The starting design is an antibody Fv modelled against a putative flavohemoglobin from Dinoroseobacter. Structures and outcomes alike come from computation, not from an assay.

Target: MTQDEITLIQRSFSRIFAQKARFGALFYERFFALNPEARAMFQTSITRQSEMLIEALALVVRGMRTDGALPPKALQMAARHGRYGVTPDHYAQMGEALMDTLAEVLGDAFDTETREAWQRAYGRLSEIMIAAAAEPAPDAMAANRNTS

Starting design: VH: QVQLQQSDAELVKPGASVKISCKASGYTFTFAITHWAKQKPEQGLEWIGYIIPYSGSAKYNEKFKGKATLTADKSSSTAYMQLNSLTSEDSAVYFCKRSSQDHWGQGTTLTVSS VL: DIQMTQSPASLSVSVGETVTITCRASENINGFLAWYQQKQGKSPQLLVYAASNLADGVPSRFSGSGSGTQYSLKINSLQSEDFGSYYCQHRGSEIKTFGGGTRLEIK

The two are predicted to dock like this:
């Protein structure tokens, strides 16, 4: 990720944060429309899930680096999702829901460069989370790098 | 609306290769996993594998490793399946499917005949 | 790998009858099971997801049930449009496994 791409994401995230309740509701509506079965995996209200989503996004966005390293809390989240049966299909569906929700909430501000920056960031995140979920020993939970 | 348009039926000789396409529209293709399935005449469905267009990563049913190769072209929103070293056992209808429910391609009939 | 055993392989029945199709998994699949209907020459269409939830537009004469390793699709008061093939599918992992299918024919 370039510093310019990180800046685009951070700037657009500020606009999302101003609308966090709306963003969260739209995201989960879209995600569950893509995969209604996934609803059974969530034990909390949509309001609480939306708060957790925004907190997770803020964590990832604030911790973005040009080398692609993730904060330890993001790695803990990945290990937890693996234990709850989150699959590559779920990460793909979440990514699709995220991009569609960004497009609706940001409108014209979600231009080609901003879309590409978000796509690249989410693609990287999802690769790391899928790899962490596949490991039998969660090195990510121990705050170690997860791959050799 | 969501649509997956597959390439036309193929008639090929044993030992050849074929590449079946699946063009997606109406959704964000880059993050949507595309699955593939095989159905021989008068038989059931068999899952082949999937492709993640963003990374190019694929996962295969062990039965199809070496037989099938899954790829994707993000710029054209098209997933591809190449089948190699064709035999009569590869004669089937092949479907692509969006990872989300309800969205299947129309199927591509492959006939392998001498 | 999880094996899905679907039965019966075929049924001959009359319009108005009630039928049940079963699907058994080799291990617990935690309700992550779908049912599809396929008409001849067409792609599969989703009927049921998560064992018991009807997909949009599916008539209420269809119902799914089960848990653990044993699942069923029931069709009450069969209509002429219900003839065709039916498949179960395990969807709870990245490996997607279909049952062998059931062909429902007019008696």
């Amino acid at each position: 990720m370039t510093q310019d791409e990180i800046t685009l994401i951070q700037r657009s995230f500020s606009r999302i944060f101003a609308q966090k309740a709306r963003f969260g509701a739209l995201f989960y509506e879209r995600f569950f429309a893509l995969n209604p079965e996934a609803r059974a995996m969530f034990q909390t209200s949509i309001t609480r899930q939306s708060e957790m989503l925004i907190e997770a996004l803020a964590l990832v966005v604030r911790g973005m680096r040009t080398d692609g390293a993730l904060p330890p809390k993001a790695l803990q989240m990945a290990a937890r999702h693996g234990r709850y049966g989150v699959t590559p299909d779920h990460y793909a569906q979440m990514g699709e829901a995220l991009m569609d929700t960004l497009a609706e909430v940001l409108g014209d501000a979600f231009d080609t460069e901003t879309r590409e920056a978000w796509q690249r960031a989410y693609g990287r995140l999802s690769e790391i989370m899928i790899a962490a979920a596949a490991e039998p020993a969660p090195d990510a939970m121990a705050a170690n790098r997860n791959t050799s | 609306q969501v649509q997956l348009q597959q390439s036309d039926a193929e008639l090929v000789k044993p030992g050849a290769s074929v590449k079946i396409s699946c063009k997606a529209s109406g959704y964000t293709f880059t993050f949507a996993i595309t699955h593939w399935a095989k159905q021989k005449p008068e038989q059931g469905l068999e899952w082949i594998g999937y492709i993640i267009p963003y990374s190019g990563s694929a996962k295969y049913n062990e039965k199809f490793k070496g037989k099938a190769t899954l790829t994707a072209d993000k710029s054209s929103s098209t997933a591809y399946m190449q089948l190699n070293s064709l035999t009569s056992e590869d004669s089937a209808v092949y479907f692509c499917k969006r990872s989300s429910q309800d969205h299947w391609g129309q199927g591509t009939t492959l006939t392998v005949s001498s | 790998d999880i094996q899905m055993t679907q039965s019966p392989a075929s049924l001959s029945v009359s319009v108005g009858e009630t039928v049940t199709i079963t699907c058994r998994a080799s291990e617990n699949i935690n309700g992550f099971l779908a049912w599809y209907q396929q008409k001849q020459g067409k792609s599969p269409q989703l009927l049921v997801y998560a064992a018991s939830n009807l997909a949009d537009g599916v008539p209420s004469r269809f119902s799914g049930s089960g848990s653990g390793t044993q699942y069923s699709l029931k069709i009450n008061s069969l209509q002429s449009e219900d003839f065709g093939s039916y498949y179960c599918q395990h969807r709870g992992s990245e490996i997607k496994t279909f049952g062998g299918g059931t062909r429902l024919e007019i008696k």

H: and L: mark the antibody's heavy and light chains, each numbered sequentially, and residues without a prefix belong to the target.

The Fv sits on a largely helical surface. H:F31 lies against M99, Q119, Y122 and G123, while H:I33, H:Y50 and L:E94 gather around P88. Three target carboxylates have polar partners: D89 pairs with H:H35 and L:K96, E96 with H:R98, and E37 with H:Q101 and L:R91. This design is the current lead until a mutation improves on it.

What is H:Y54P likely to do to binding?

Prediction: Likely diminish it greatly. This CDR-H2 tyrosine rests on R120 and G123 and hydrogen-bonds to the R120 backbone. With proline, the model finds no reliable placement for the Fv. Proline removes the aromatic ring and, following H:P53, probably constrains the loop. The lead stays.

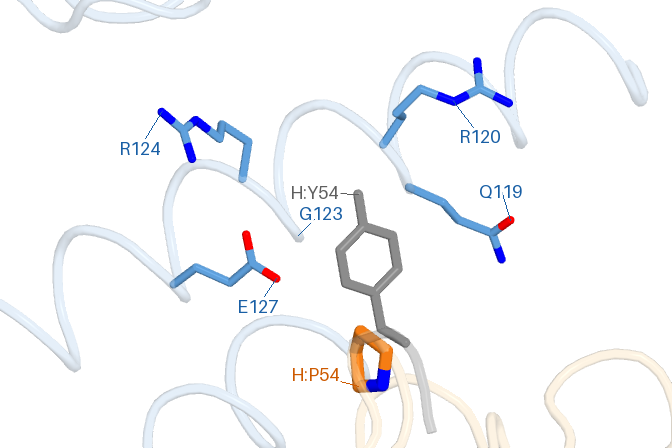
H:Y54P laid onto the earlier pose near R120 and G123, with the old side chain gray, the new one orange and target residues blue. These views use one predicted model apiece and draw its polar contacts as dashes; the description keeps to bonds found in a majority of the models.

Does L:G92N favour binding or disfavour it?

Prediction: Strongly disfavours it, so it is dropped. The CDR-L3 glycine only grazes T87, yet the asparagine design has no dependable pose. So faint a contact cannot explain this. The loop may need a backbone shape or tight fit that glycine allows.

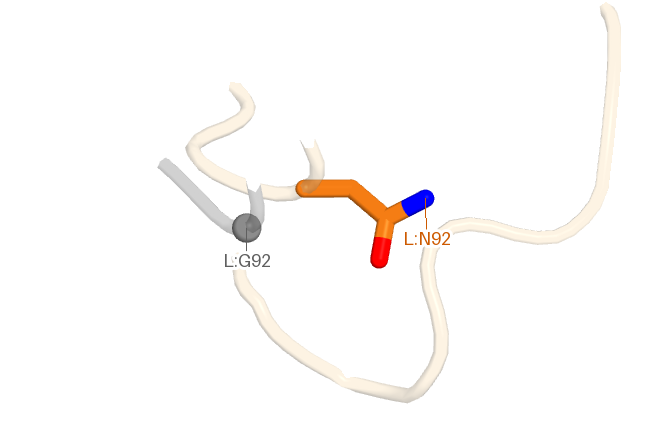
L:G92N laid onto the earlier pose, with no target residue close enough to draw.

Does L:E94D reduce the binder's affinity for the target?

Prediction: Yes, sharply, and the lead is unchanged. The CDR-L3 glutamate leans on P88, whereas aspartate leaves the docking uncertain. The charge is the same, so length is the likely issue: one methylene fewer offers proline less surface and holds the carboxylate nearer the loop.

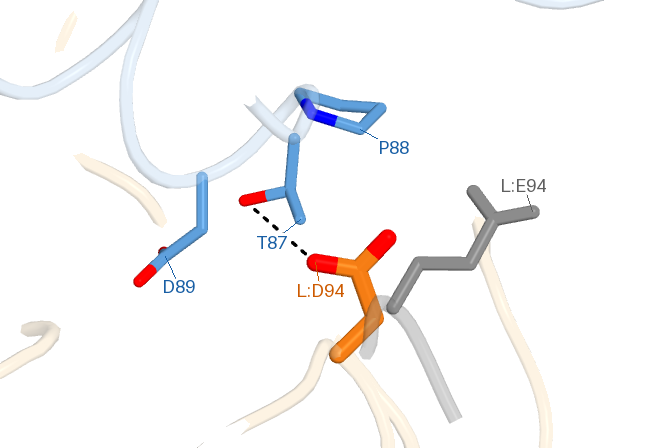
L:E94D beside T87, P88 and D89.

Where does the H:S55W design land relative to the current lead?

Prediction: Below it, and it is set aside. The CDR-H2 serine touches only E127. Tryptophan reaches P88, S126, E127 and I130 and hydrogen-bonds to the P88 backbone, but the Fv shifts. H:F31 gains contact with E96, and H:Y50 replaces H:H35 in bonding to D89, while H:I33 and H:Y50 both lose P88. The bulky ring seems to win its contacts at its neighbours' expense.

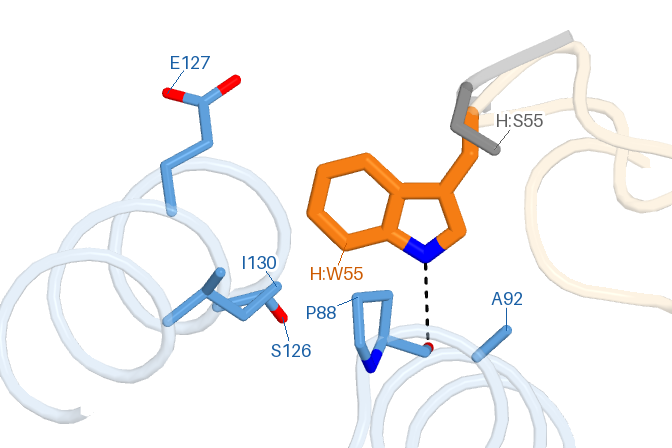
H:S55W near P88, S126, E127 and I130, with the old binder laid onto the new pose.

How is H:I52Y likely to affect binding?

Prediction: Likely enhance it. Isoleucine at this CDR-H2 position makes no consistent contact. Tyrosine lies against S126 and I130 and hydrogen-bonds to S126. A long ring tipped with a hydroxyl appears well suited to a patch that sets a polar residue beside a hydrophobic one. This becomes the current lead.

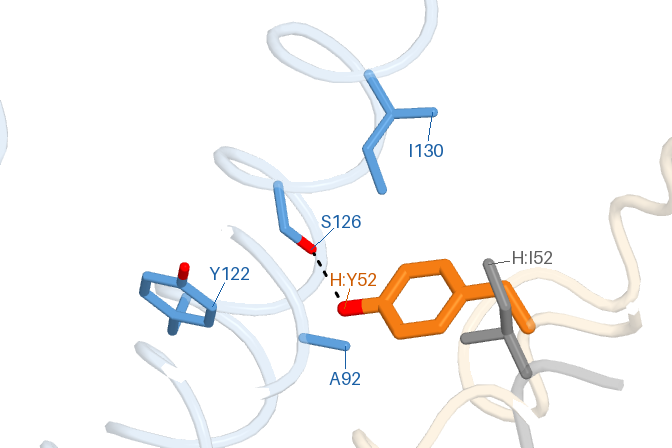
H:I52Y with A92, Y122, S126 and I130.

Is binding favoured or disfavoured by L:E94Q?

Prediction: Favoured. Glutamine keeps glutamate's contact with P88, also reaches A134, and hydrogen-bonds to that residue's backbone. It retains the length that aspartate lacked, and its amide can donate a hydrogen bond as a carboxylate cannot. Shedding a negative charge near an acidic surface may help too. The lead now carries H:I52Y/L:E94Q.

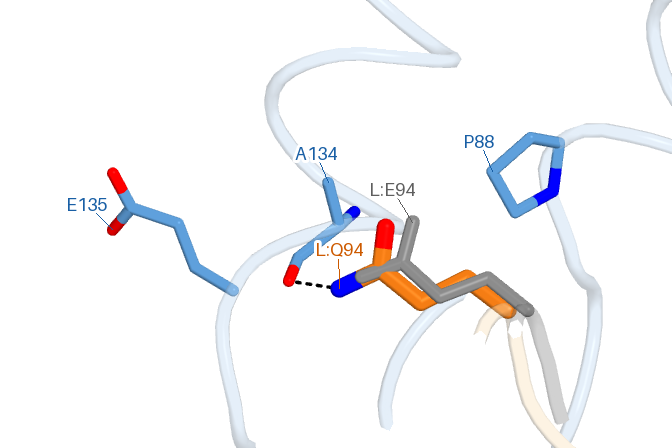
L:E94Q with P88, A134 and E135.

Does H:Y52V lower affinity for the target?

Prediction: Yes, greatly, so tyrosine stays. In the current lead it touches A92, S126 and I130 and bonds to S126. With valine, no convincing complex forms. Valine is short and has no hydroxyl, though lost contacts may not be the whole story, since the original isoleucine held a pose without them.

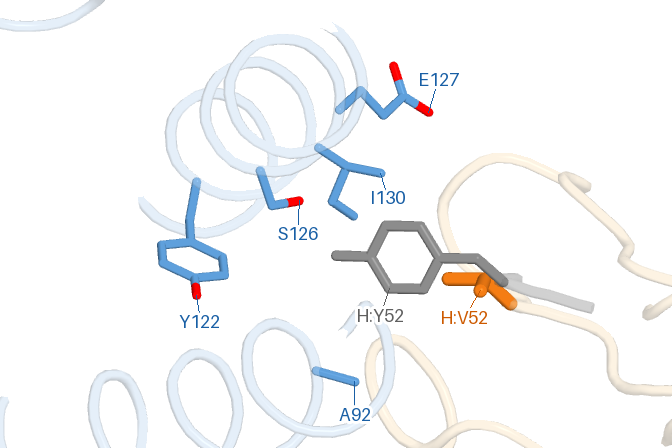
H:Y52V facing A92, S126 and I130.

Where does H:Y52R stand against the current lead?

Prediction: Far below it, and it is discarded. Tyrosine's contacts with A92, S126 and I130 give way to an unresolved pose. Arginine has reach and can donate hydrogen bonds, but a flexible, charged chain probably fits this uncharged patch poorly, even with E127 nearby.

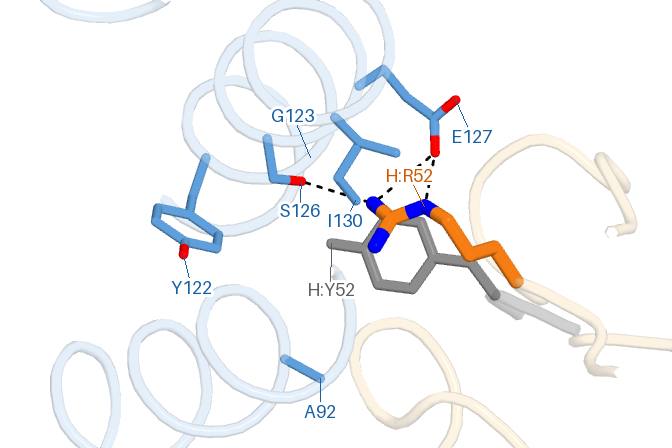
H:Y52R near A92, S126, E127 and I130.

What is H:Y50K likely to do to binding?

Prediction: Likely diminish it severely. This CDR-H2 tyrosine lies against P88, and with lysine the model cannot settle on a pose. Aromatic faces pack well on proline rings, and a possible attraction to D89 apparently cannot replace that. The lead keeps H:Y50.

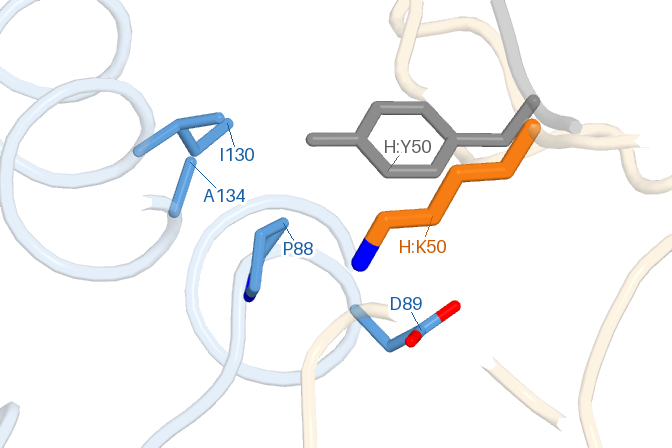
H:Y50K laid onto the earlier pose near P88, D89, I130 and A134.

Does H:Y52K favour binding or disfavour it?

Prediction: Heavily disfavours it, and the lead stands. In place of tyrosine's contacts with A92, S126 and I130, lysine forms salt bridges with E96 and D100, but the Fv is docked differently. New salt bridges need not mean progress when they come with the loss of an established fit.

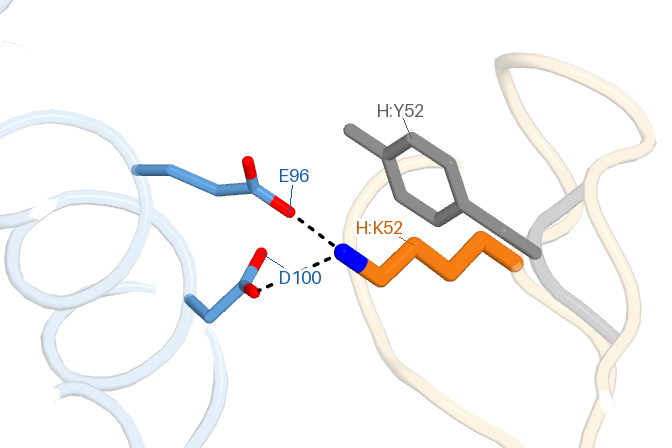
H:Y52K with E96 and D100, with the old binder laid onto the new pose.

Does H:H35F reduce the binder's affinity?

Prediction: Yes, by a wide margin, so histidine stays. This CDR-H1 residue hydrogen-bonds to D89, and the phenylalanine design has no trustworthy pose. Phenylalanine keeps a ring but no donor, which probably leaves the carboxylate short of a partner inside the interface.

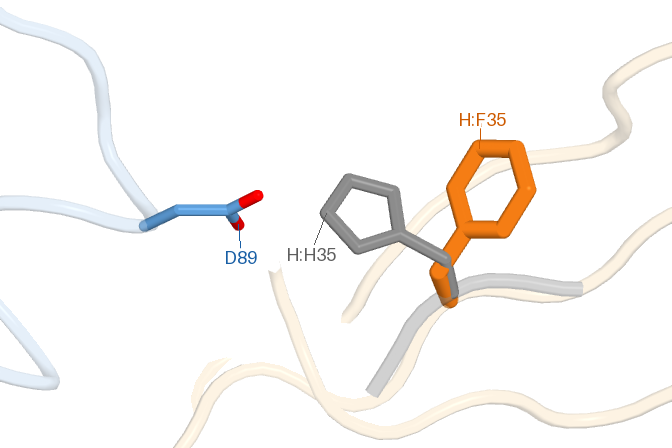
H:H35F beside D89.

Where does the H:P53A design land relative to the current lead?

Prediction: Above it. Neither residue at this CDR-H2 position consistently touches the target. Elsewhere, H:Y52 loses its contact with A92, and H:S100 loses a hydrogen bond to E96 present in the lead. The contacts do not explain the gain, though alanine may let the loop relax between its two tyrosines. The mutation joins the lead.

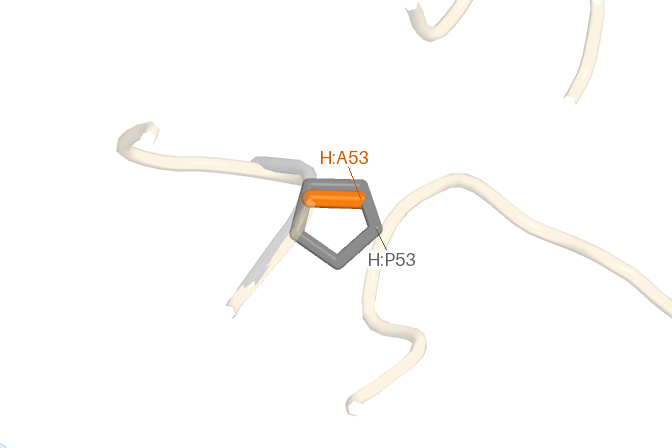
H:P53A, with no target residue close enough to draw.

How is H:F31T likely to affect binding?

Prediction: Likely diminish it. The CDR-H1 phenylalanine nestles among G95, M99, Q119, Y122 and G123. Threonine merely brushes A92, E96 and Q119, and L:Q94 loses its packing against A134. The two glycines probably leave a hollow that a large hydrophobic ring fills and threonine cannot. Phenylalanine is retained.

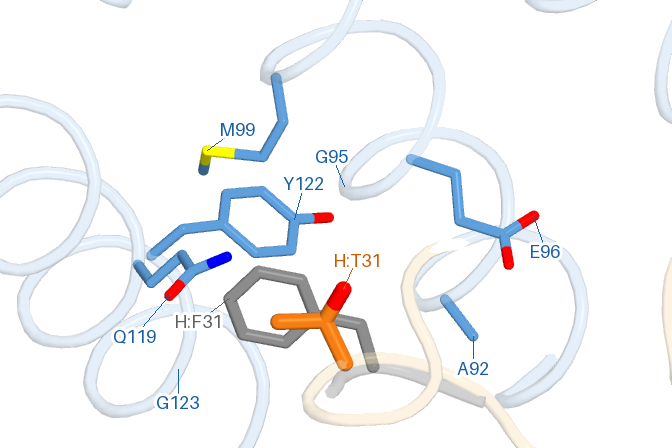
H:F31T among G95, M99, Q119, Y122 and G123.

Is binding favoured or disfavoured by L:N30Y?

Prediction: Neither, it seems. The CDR-L1 asparagine skims N144, and tyrosine skims P138 instead. At this edge of the interface, a larger ring apparently finds little to grip. The mutation is not carried forward.

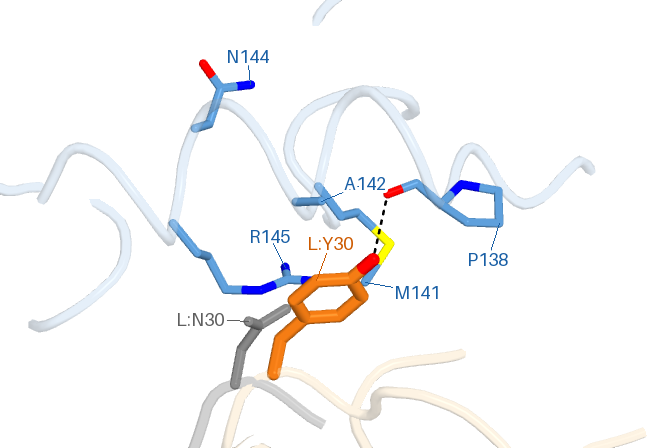
L:N30Y near P138 and N144.

The best design overall is H:I52Y/H:P53A/L:E94Q. It is predicted to bind far better than the start, with a confidently modelled interface.

Final design: VH: QVQLQQSDAELVKPGASVKISCKASGYTFTFAITHWAKQKPEQGLEWIGYIYAYSGSAKYNEKFKGKATLTADKSSSTAYMQLNSLTSEDSAVYFCKRSSQDHWGQGTTLTVSS VL: DIQMTQSPASLSVSVGETVTITCRASENINGFLAWYQQKQGKSPQLLVYAASNLADGVPSRFSGSGSGTQYSLKINSLQSEDFGSYYCQHRGSQIKTFGGGTRLEIK

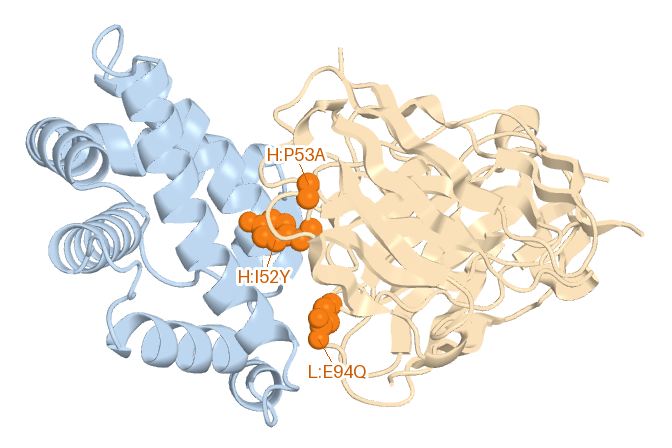
The final complex, with the target pale blue, the binder pale orange and the side chains that differ from the start as orange spheres.

For this target, the predictions favour aromatic side chains at four sites: H:F31 by G95, M99 and Y122, H:Y50 on P88, H:Y52 on S126 and I130, and H:Y54, which ends up against G123 and E127. They also favour a hydrogen-bonding H:H35 for D89 and a long, neutral donor, L:Q94, for the A134 backbone. The salt bridges from H:R98 to E96, L:R91 to E37 and L:K96 to D89 are present at both start and finish, though no mutation tests them.

Away from the main contacts, the models prefer alanine at H:53 and glycine at L:92. They argue against proline at H:54, tryptophan at H:55, aspartate at L:94, and small side chains in place of H:F31 or H:Y52. Although the surface is acidic, they also disfavour trading the tyrosine at H:50 or H:52 for a positive charge.